# Reworking a minibinder for a response regulator, one edit at a time

The target is a putative two-component signal transduction response regulator from Rhodospirillales.

Target sequence: MTTSDHSVRILLVEDNPGDARLTKEAFRAGKVPCEVDHVVNGEEAMAFLRREGSYGDRKKPHMVLLDLNMPRMDGREVLAAMSNDAELKDIPVIALTTSSAPEDIEACYRNGANAYVVKPPEFNSFIEKVRALEAFWFGTASLPEFVAI

Starting binder, 80 residues: SFFMALRTQLRPAIDFLKVQVGADDPDLQELARLLDNAKTEEELKEIEKKIDNFIEERPLFEKIRESFRKAIERIYKRFQ

Backbone model:
């Protein structure tokens, strides 16, 4: 009621439609009301974040979930672009990856990711990870959208 | 109360760190146990300090450290 913004705004960058559906369902099952916008590649992610083209009326997201395994513009390029943009560098980025290789994880953090999540094979395990991220980054559901990012 | 506010922040921090490091990390398991059994503000402050040290030991967690410290500072300001 007190939130004209309706909830936390999330930009999901994910080319796999099955993984996108699972991620959206995990946030829908969470305790924090979320609005999830979904784009399928890094080019569209940057267009969304820069409010270009058909994204001109979109609000700035509170958080980006970024799949690192996208084919056209890999997620690391999106991370770097966000880190180098004064208007985007403070938006938290959670890297979604199929890789647990230490080199890939280190690169995520060095390029400005706030956290990483190795995509699990099971939905319930993914929900638990999503809930931990929500609780840490957004606090309790009763807090305004200006809670620490 | 200060006790409840601090406890409510420390649990998500431990849970989030388990996602980043591994749920079976023995230091995080012990912190969760200590939090479950904490009954005083002094015990919570000790747990808070241990969480901060756990994050500080990991240079790649700089943004996590900033977020944690900001959340804790807001609680202390609310109850000063």

Every structure and every change in binding described here was computed by a model; none of it was observed in an experiment.

## Round 1: P12→A

P12 sat in the binder's first helix, where it rested against the target's A135. The edit replaced its ring with alanine's single methyl group.

Predicted scoring of P12→A against the target placed it above the starting design, so it became the reference. A12 still touched A135, and the neighboring Q20 added a contact with the target's Y116. A likely reason is that alanine suits a helix, whereas proline tends to strain one.

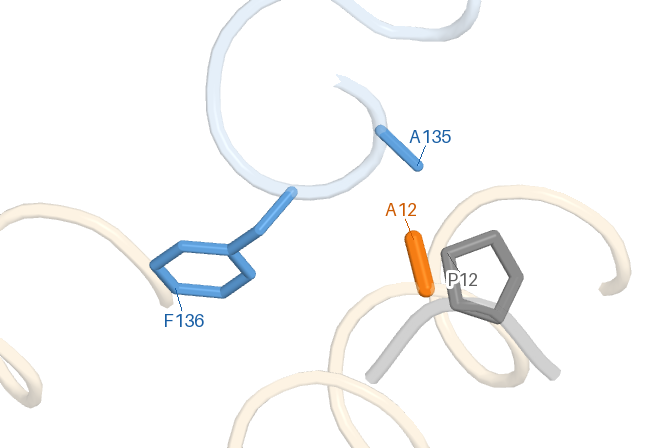
P12→A beside the target's A135 and F136, with the old side chain in gray, the new one in orange and the target's residues in blue. Only one of the repeated predictions is pictured each time, with dashes for its possible hydrogen bonds; the text follows the consensus of the predictions, so the two can differ.

## Round 2: Q20→V

Q20, further along helix 1, was well connected. Its side chain hydrogen-bonded to the target's Y109 and to the backbone of Y116, its own backbone made another hydrogen bond to Y116, and it lay against A115 and Y116. Valine is shorter and cannot form the side-chain hydrogen bonds.

As for Q20→V, the binder was predicted to end up binding better, and V20 entered the reference. The new side chain made only light contact with Y109, A115 and Y116, while V19 next door gained a contact with V117. Perhaps a small nonpolar group pays less than glutamine for leaving water.

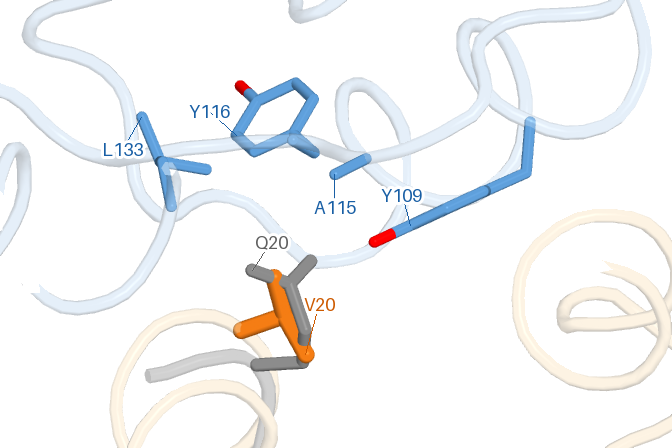
Q20→V near the target's Y109, A115, Y116 and L133.

## Round 3: K63→H

K63, in the binder's fourth helix, reached a target loop. Its side chain hydrogen-bonded to the backbone of G112 and lay against G112 and N114. Histidine is shorter, and mostly uncharged at neutral pH.

With K63→H put into the binder, predicted affinity for the target fell sharply, and K63 stayed. H63 hydrogen-bonded to N114 but lost G112 altogether. The shorter reach and the weaker positive charge may both have counted.

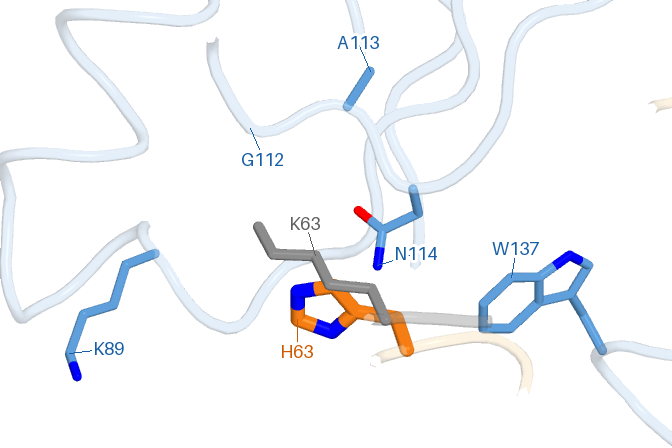
K63→H near the target's G112, A113 and N114, with K89 and W137 also drawn.

## Round 4: A13→F

A13, in helix 1, touched the target's F136 with its small methyl group. Phenylalanine put a full aromatic ring in the same place.

Carrying A13→F, the complex was predicted to be far less stable than the reference, which kept A13. F13 still met F136 and no other target residue. The likely problem is bulk: a large ring gained no new partner here and may have crowded the helix against the target.

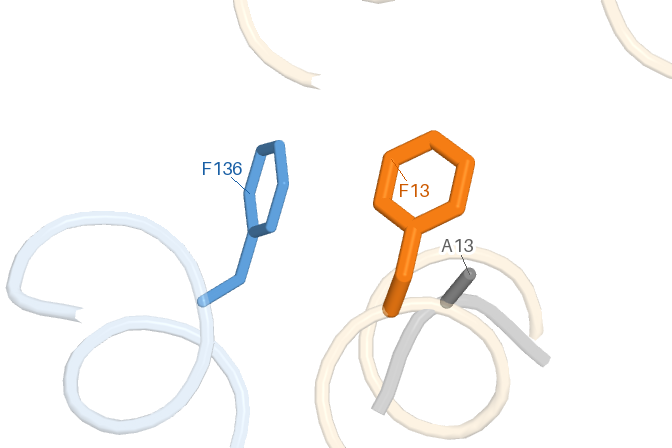
A13→F facing the target's F136.

## Round 5: V19→I

V19 touched the target's V117 and the carbon chain of K129. Isoleucine is also branched and nonpolar, but one carbon larger.

Predicted scoring of V19→I against the target placed it far below the reference, so the valine remained. I19 kept both contacts and added A132. More contact did not mean better predicted binding, and the extra carbon may simply have been too much for the space available.

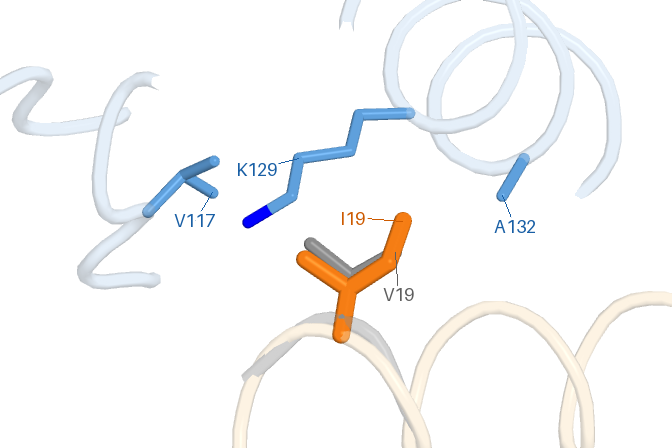
V19→I near the target's V117, K129 and A132.

## Round 6: F16→Y

F16 had the widest reach of any helix 1 residue, touching the target's A115, L133, F136 and W137. Tyrosine keeps the ring and adds a hydroxyl.

As for F16→Y, the binder was predicted to end up binding far worse, and F16 was retained. Y16 kept all four contacts and even gained a hydrogen bond to W137, though L60 elsewhere lost its contact with E106. A polar hydroxyl in mostly nonpolar surroundings probably cost more than that bond returned.

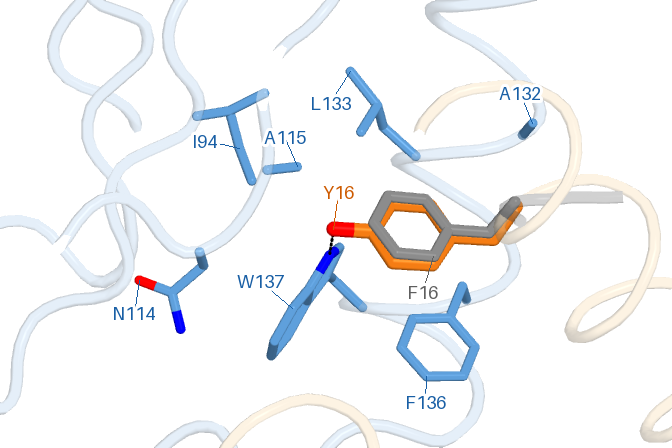
F16→Y among the target's A115, L133, F136 and W137, with I94, N114 and A132 also drawn.

## Round 7: A12→N

This round returned to position 12, where A12 touched A135. Asparagine brought a polar side chain able to hydrogen-bond.

With A12→N put into the binder, predicted affinity for the target held about level, so the reference was left as it was. N12 stayed against A135 and its side chain hydrogen-bonded to that residue's backbone. The gain may have been offset by the cost of taking a polar group out of water.

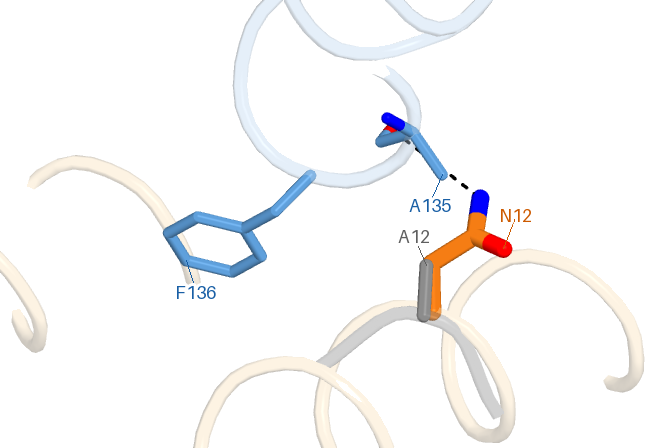
A12→N beside the target's A135 and F136.

## Round 8: S67→I

S67, in helix 4, touched F136 and hydrogen-bonded to W137. Isoleucine traded that bond for a larger nonpolar surface.

Carrying S67→I, the complex was predicted to be about as stable as the reference, and S67 was kept. I67 lay against both F136 and W137, and K63 and I64 also reached W137, but K63 lost its contacts with G112. Gains and losses seem to have roughly cancelled.

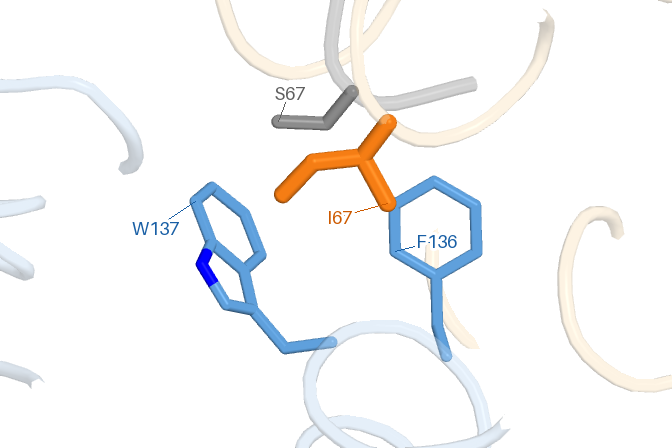
S67→I facing the target's F136 and W137.

## Round 9: F61→L

F61, in the loop leading into helix 4, lay against the target's Y109. Leucine is nonpolar too, but smaller and without a ring.

Predicted scoring of F61→L against the target placed it above the reference, and L61 was carried forward. L61 still touched Y109, while F16 picked up A132 and I64 picked up A115. The smaller side chain may have let the neighboring helices settle closer.

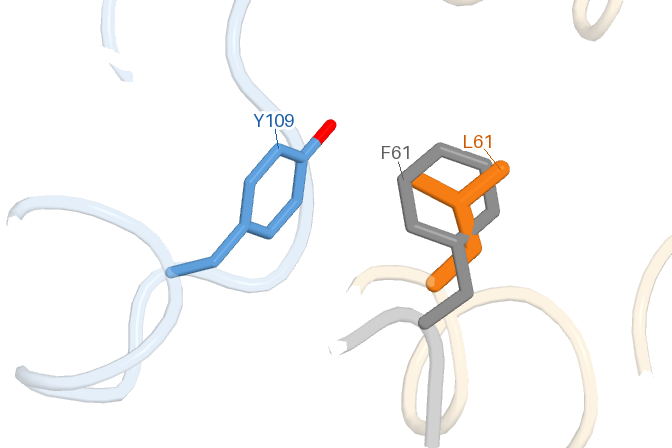
F61→L beside the target's Y109.

## Round 10: K63→H

The histidine edit came up again, now alongside L61. K63 was once more hydrogen-bonded to the backbone of G112 and touching G112 and N114.

As for K63→H in this setting, the binder was again predicted to end up binding far worse, and the lysine stayed. This time the model could not place H63 reliably, so its contacts cannot be read. The result still fits the idea that lysine's length and charge matter here.

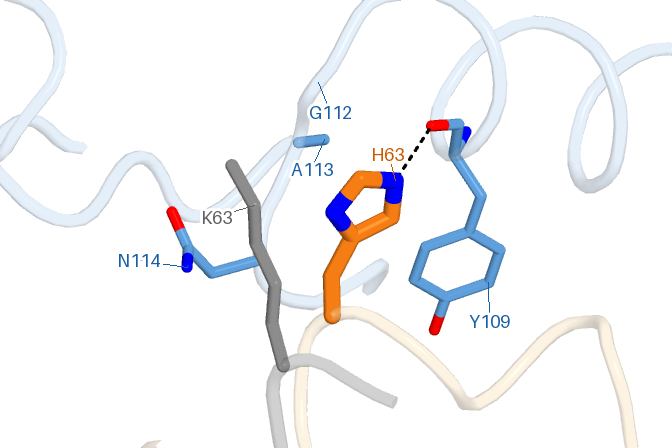
K63→H in the L61 background, near the target's Y109, G112, A113 and N114.

## Round 11: L60→F

L60, next to L61 in the loop, touched the target's E106 and Y109. Phenylalanine offered an aromatic ring in place of a compact side chain.

With L60→F put into the binder, predicted affinity for the target fell sharply, and L60 was retained. F60 kept Y109 but lost E106, and I64 lost A115. The bulkier, rigid ring probably fitted this tight turn less well.

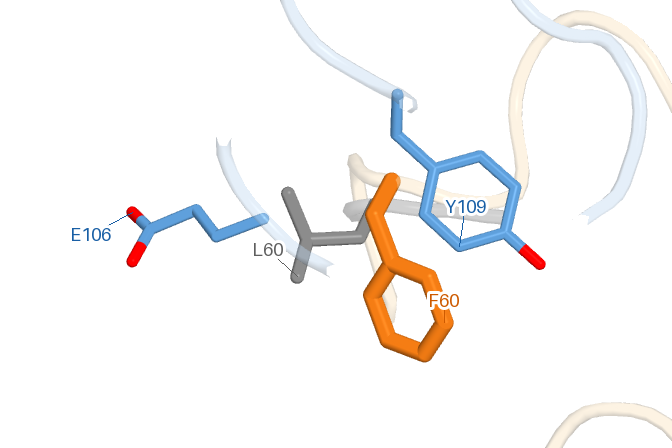
L60→F near the target's E106 and Y109.

## Round 12: K45→I

K45, in helix 3, had no steady contact with the target. The edit swapped a charged side chain for a nonpolar one.

Carrying K45→I, the complex was predicted to be far less stable than the reference, which kept K45. I45 made no steady contact either, but the whole binder shifted on the target. The contacts do not explain why.

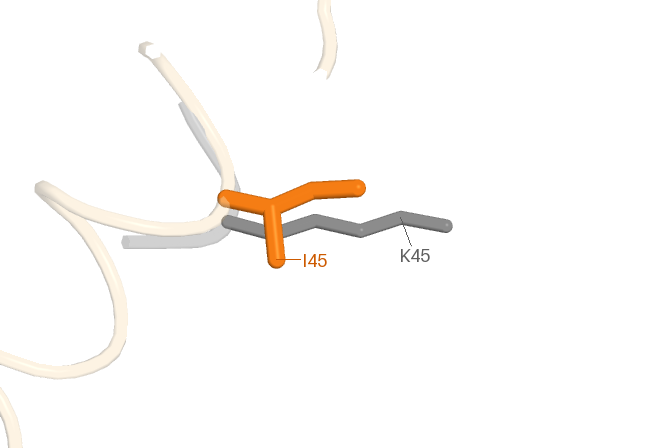
K45→I, with the old binder laid onto the new pose and no target residue close enough to draw.

## Round 13: S67→A

At this point S67 touched F136 and W137 and hydrogen-bonded to W137. Alanine is similar in size but cannot make that bond.

Predicted scoring of S67→A against the target placed it about level with the reference, so S67 stayed. A67 kept both contacts, and I75 gained one with A141. The serine's hydrogen bond therefore seems to have contributed little overall.

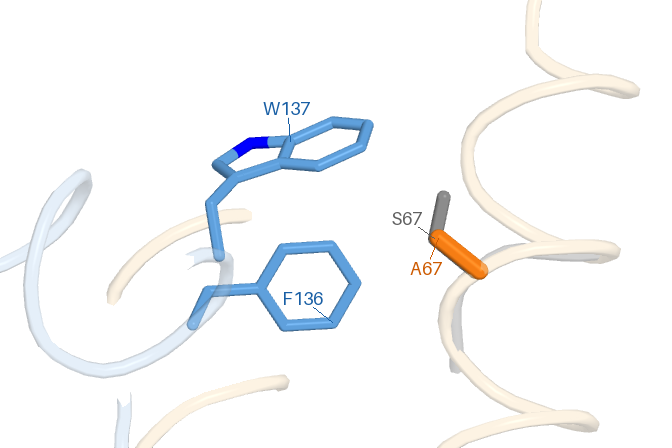
S67→A facing the target's F136 and W137.

## Round 14: A13→P

A13 still touched F136. Proline is only moderately larger, but its ring closes back onto the backbone.

As for A13→P, the binder was predicted to end up binding far worse, and A13 remained. P13 kept F136 and A12 gained it, while I64 lost A115. Proline's poor fit within a helix is the likeliest cause.

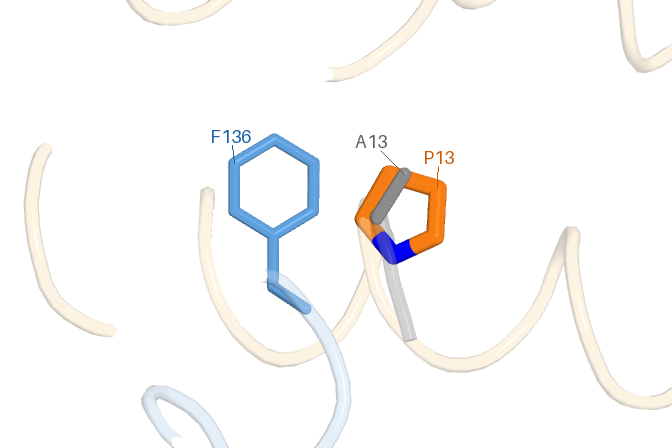
A13→P facing the target's F136.

## Round 15: V20→L

V20 made light contact with Y109, A115, Y116 and V117. Leucine is nonpolar as well, but longer.

With V20→L put into the binder, predicted affinity for the target fell sharply, and V20 was kept. L20 lay against A115 alone, the binder shifted, and I64 exchanged A115 for W137. The added length was probably hard to accommodate.

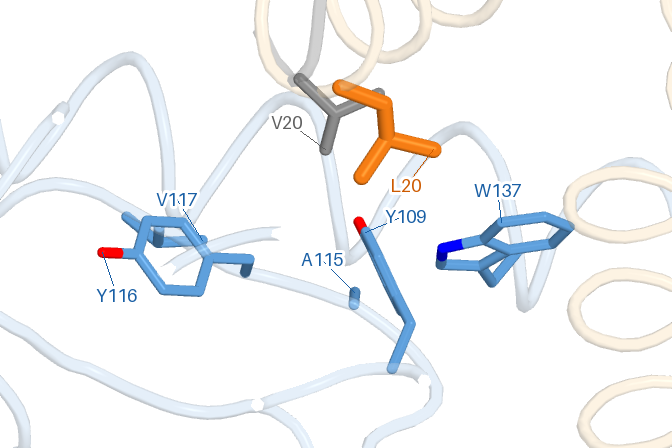
V20→L near the target's Y109, A115, Y116, V117 and W137.

## Round 16: I55→L

I55, in helix 3, had no steady contact with the target. Leucine has the same number of carbons, branched differently.

Carrying I55→L, the complex was predicted to be more stable than the reference, and L55 was adopted. L55 did not touch the target steadily either. The effect may come from within the binder, but the contacts do not show it.

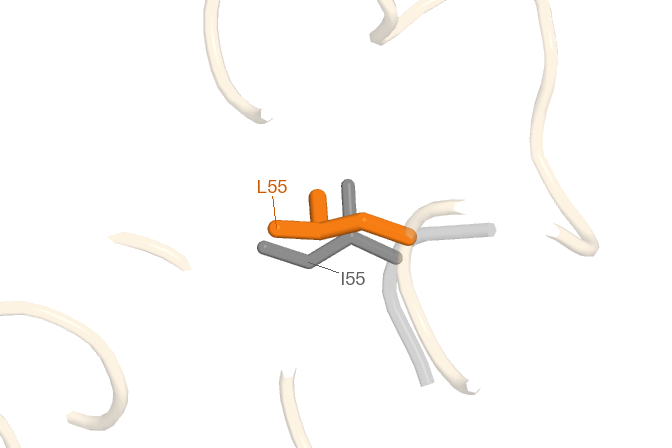
I55→L, with no target residue close enough to draw.

## Round 17: V20→Q

This edit restored the starting residue at position 20, replacing the lightly touching valine.

Predicted scoring of V20→Q against the target placed it far below the reference, so V20 stayed. Q20 recovered its hydrogen bonds to Y109 and Y116, and Q9 gained one to the backbone of F136, but F16 lost A132 and V19 lost V117. As before, the polar side chain's bonds may not have repaid the cost of burying it.

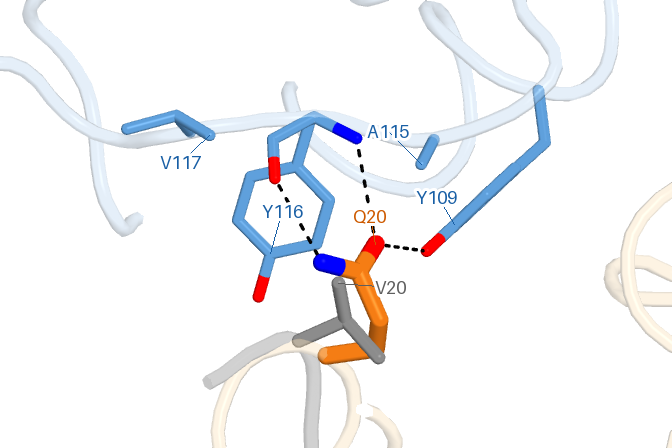
V20→Q near the target's Y109, A115, Y116 and V117.

## Round 18: K63→Q

K63 hydrogen-bonded to the backbone of G112 and touched N114. Glutamine can also hydrogen-bond, but it is shorter and uncharged.

As for K63→Q, the binder was predicted to end up binding far worse, and K63 was retained. Q63 kept the bond to G112 and added one to N114. Since hydrogen bonding survived, the lost positive charge is a likelier culprit.

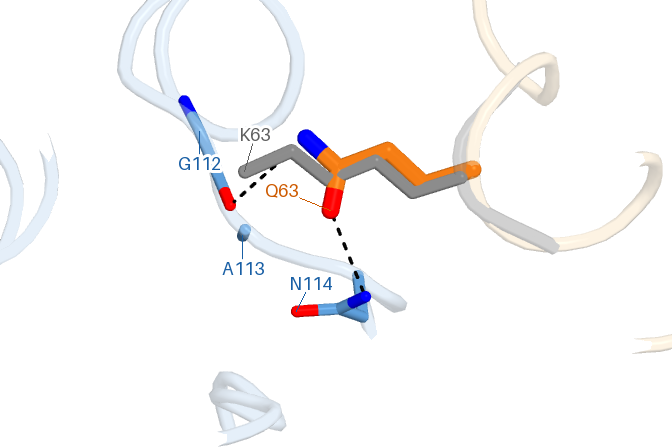
K63→Q near the target's G112, A113 and N114.

## Round 19: I64→L

I64, in helix 4, touched F136. Leucine kept the size and nonpolar character but moved the branch.

With I64→L put into the binder, predicted affinity for the target held about level, and I64 stayed. L64 reached both F136 and W137, Q9 gained hydrogen bonds to S142 and the backbone of F136, and S67 gained one to N114. Why these extra contacts brought no clear gain is not evident.

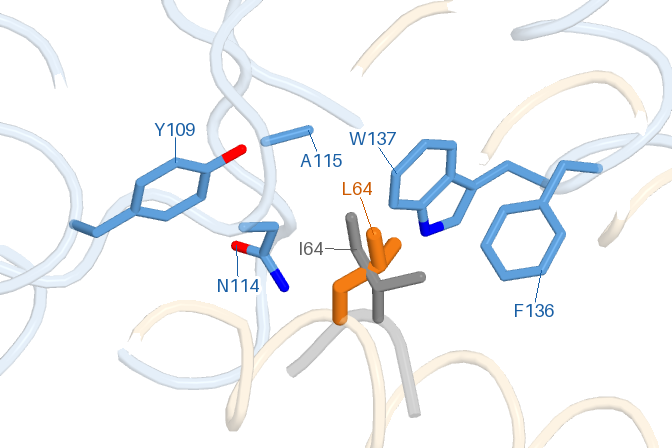
I64→L near the target's Y109, N114, A115, F136 and W137.

## The resulting design

The best design carried P12→A, Q20→V, F61→L and I55→L, and was predicted to bind far better than the starting binder.

Final binder: SFFMALRTQLRAAIDFLKVVVGADDPDLQELARLLDNAKTEEELKEIEKKIDNFLEERPLLEKIRESFRKAIERIYKRFQ

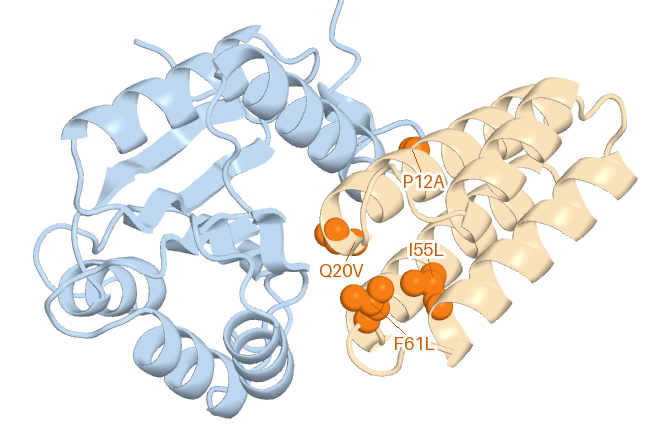
The whole final complex, with the target in pale blue, the binder in pale orange and the changed side chains as orange spheres.

## What this target wants from a binder

The predictions favor a snug, mostly nonpolar helix 1. F16 carries its center, set among A115, A132, L133, F136 and W137, and even one added hydroxyl was costly. Around it, small side chains did best: alanine at 13 and valine at 19 and 20. Longer or bulkier replacements were predicted to be far worse, as was glutamine at 20 despite its hydrogen bonds. Position 12 tolerated alanine or asparagine, with alanine favored over proline.

In the loop, leucine was favored over phenylalanine at both 60 and 61, against E106 and Y109. At 63, the predictions call for lysine beside G112 and N114; histidine and glutamine both failed to replace it, which points to its charge, perhaps helped by its length. Positions 64 and 67, facing F136 and W137, were more forgiving.

The main things to avoid are proline within helix 1, extra bulk where the fit is already close, and polar groups whose new hydrogen bonds must pay for their burial. Counting contacts alone is a poor guide, since several edits added some and were still predicted to bind far worse. Positions away from the target matter too: K45 and L55 were favored for reasons the contacts do not reveal.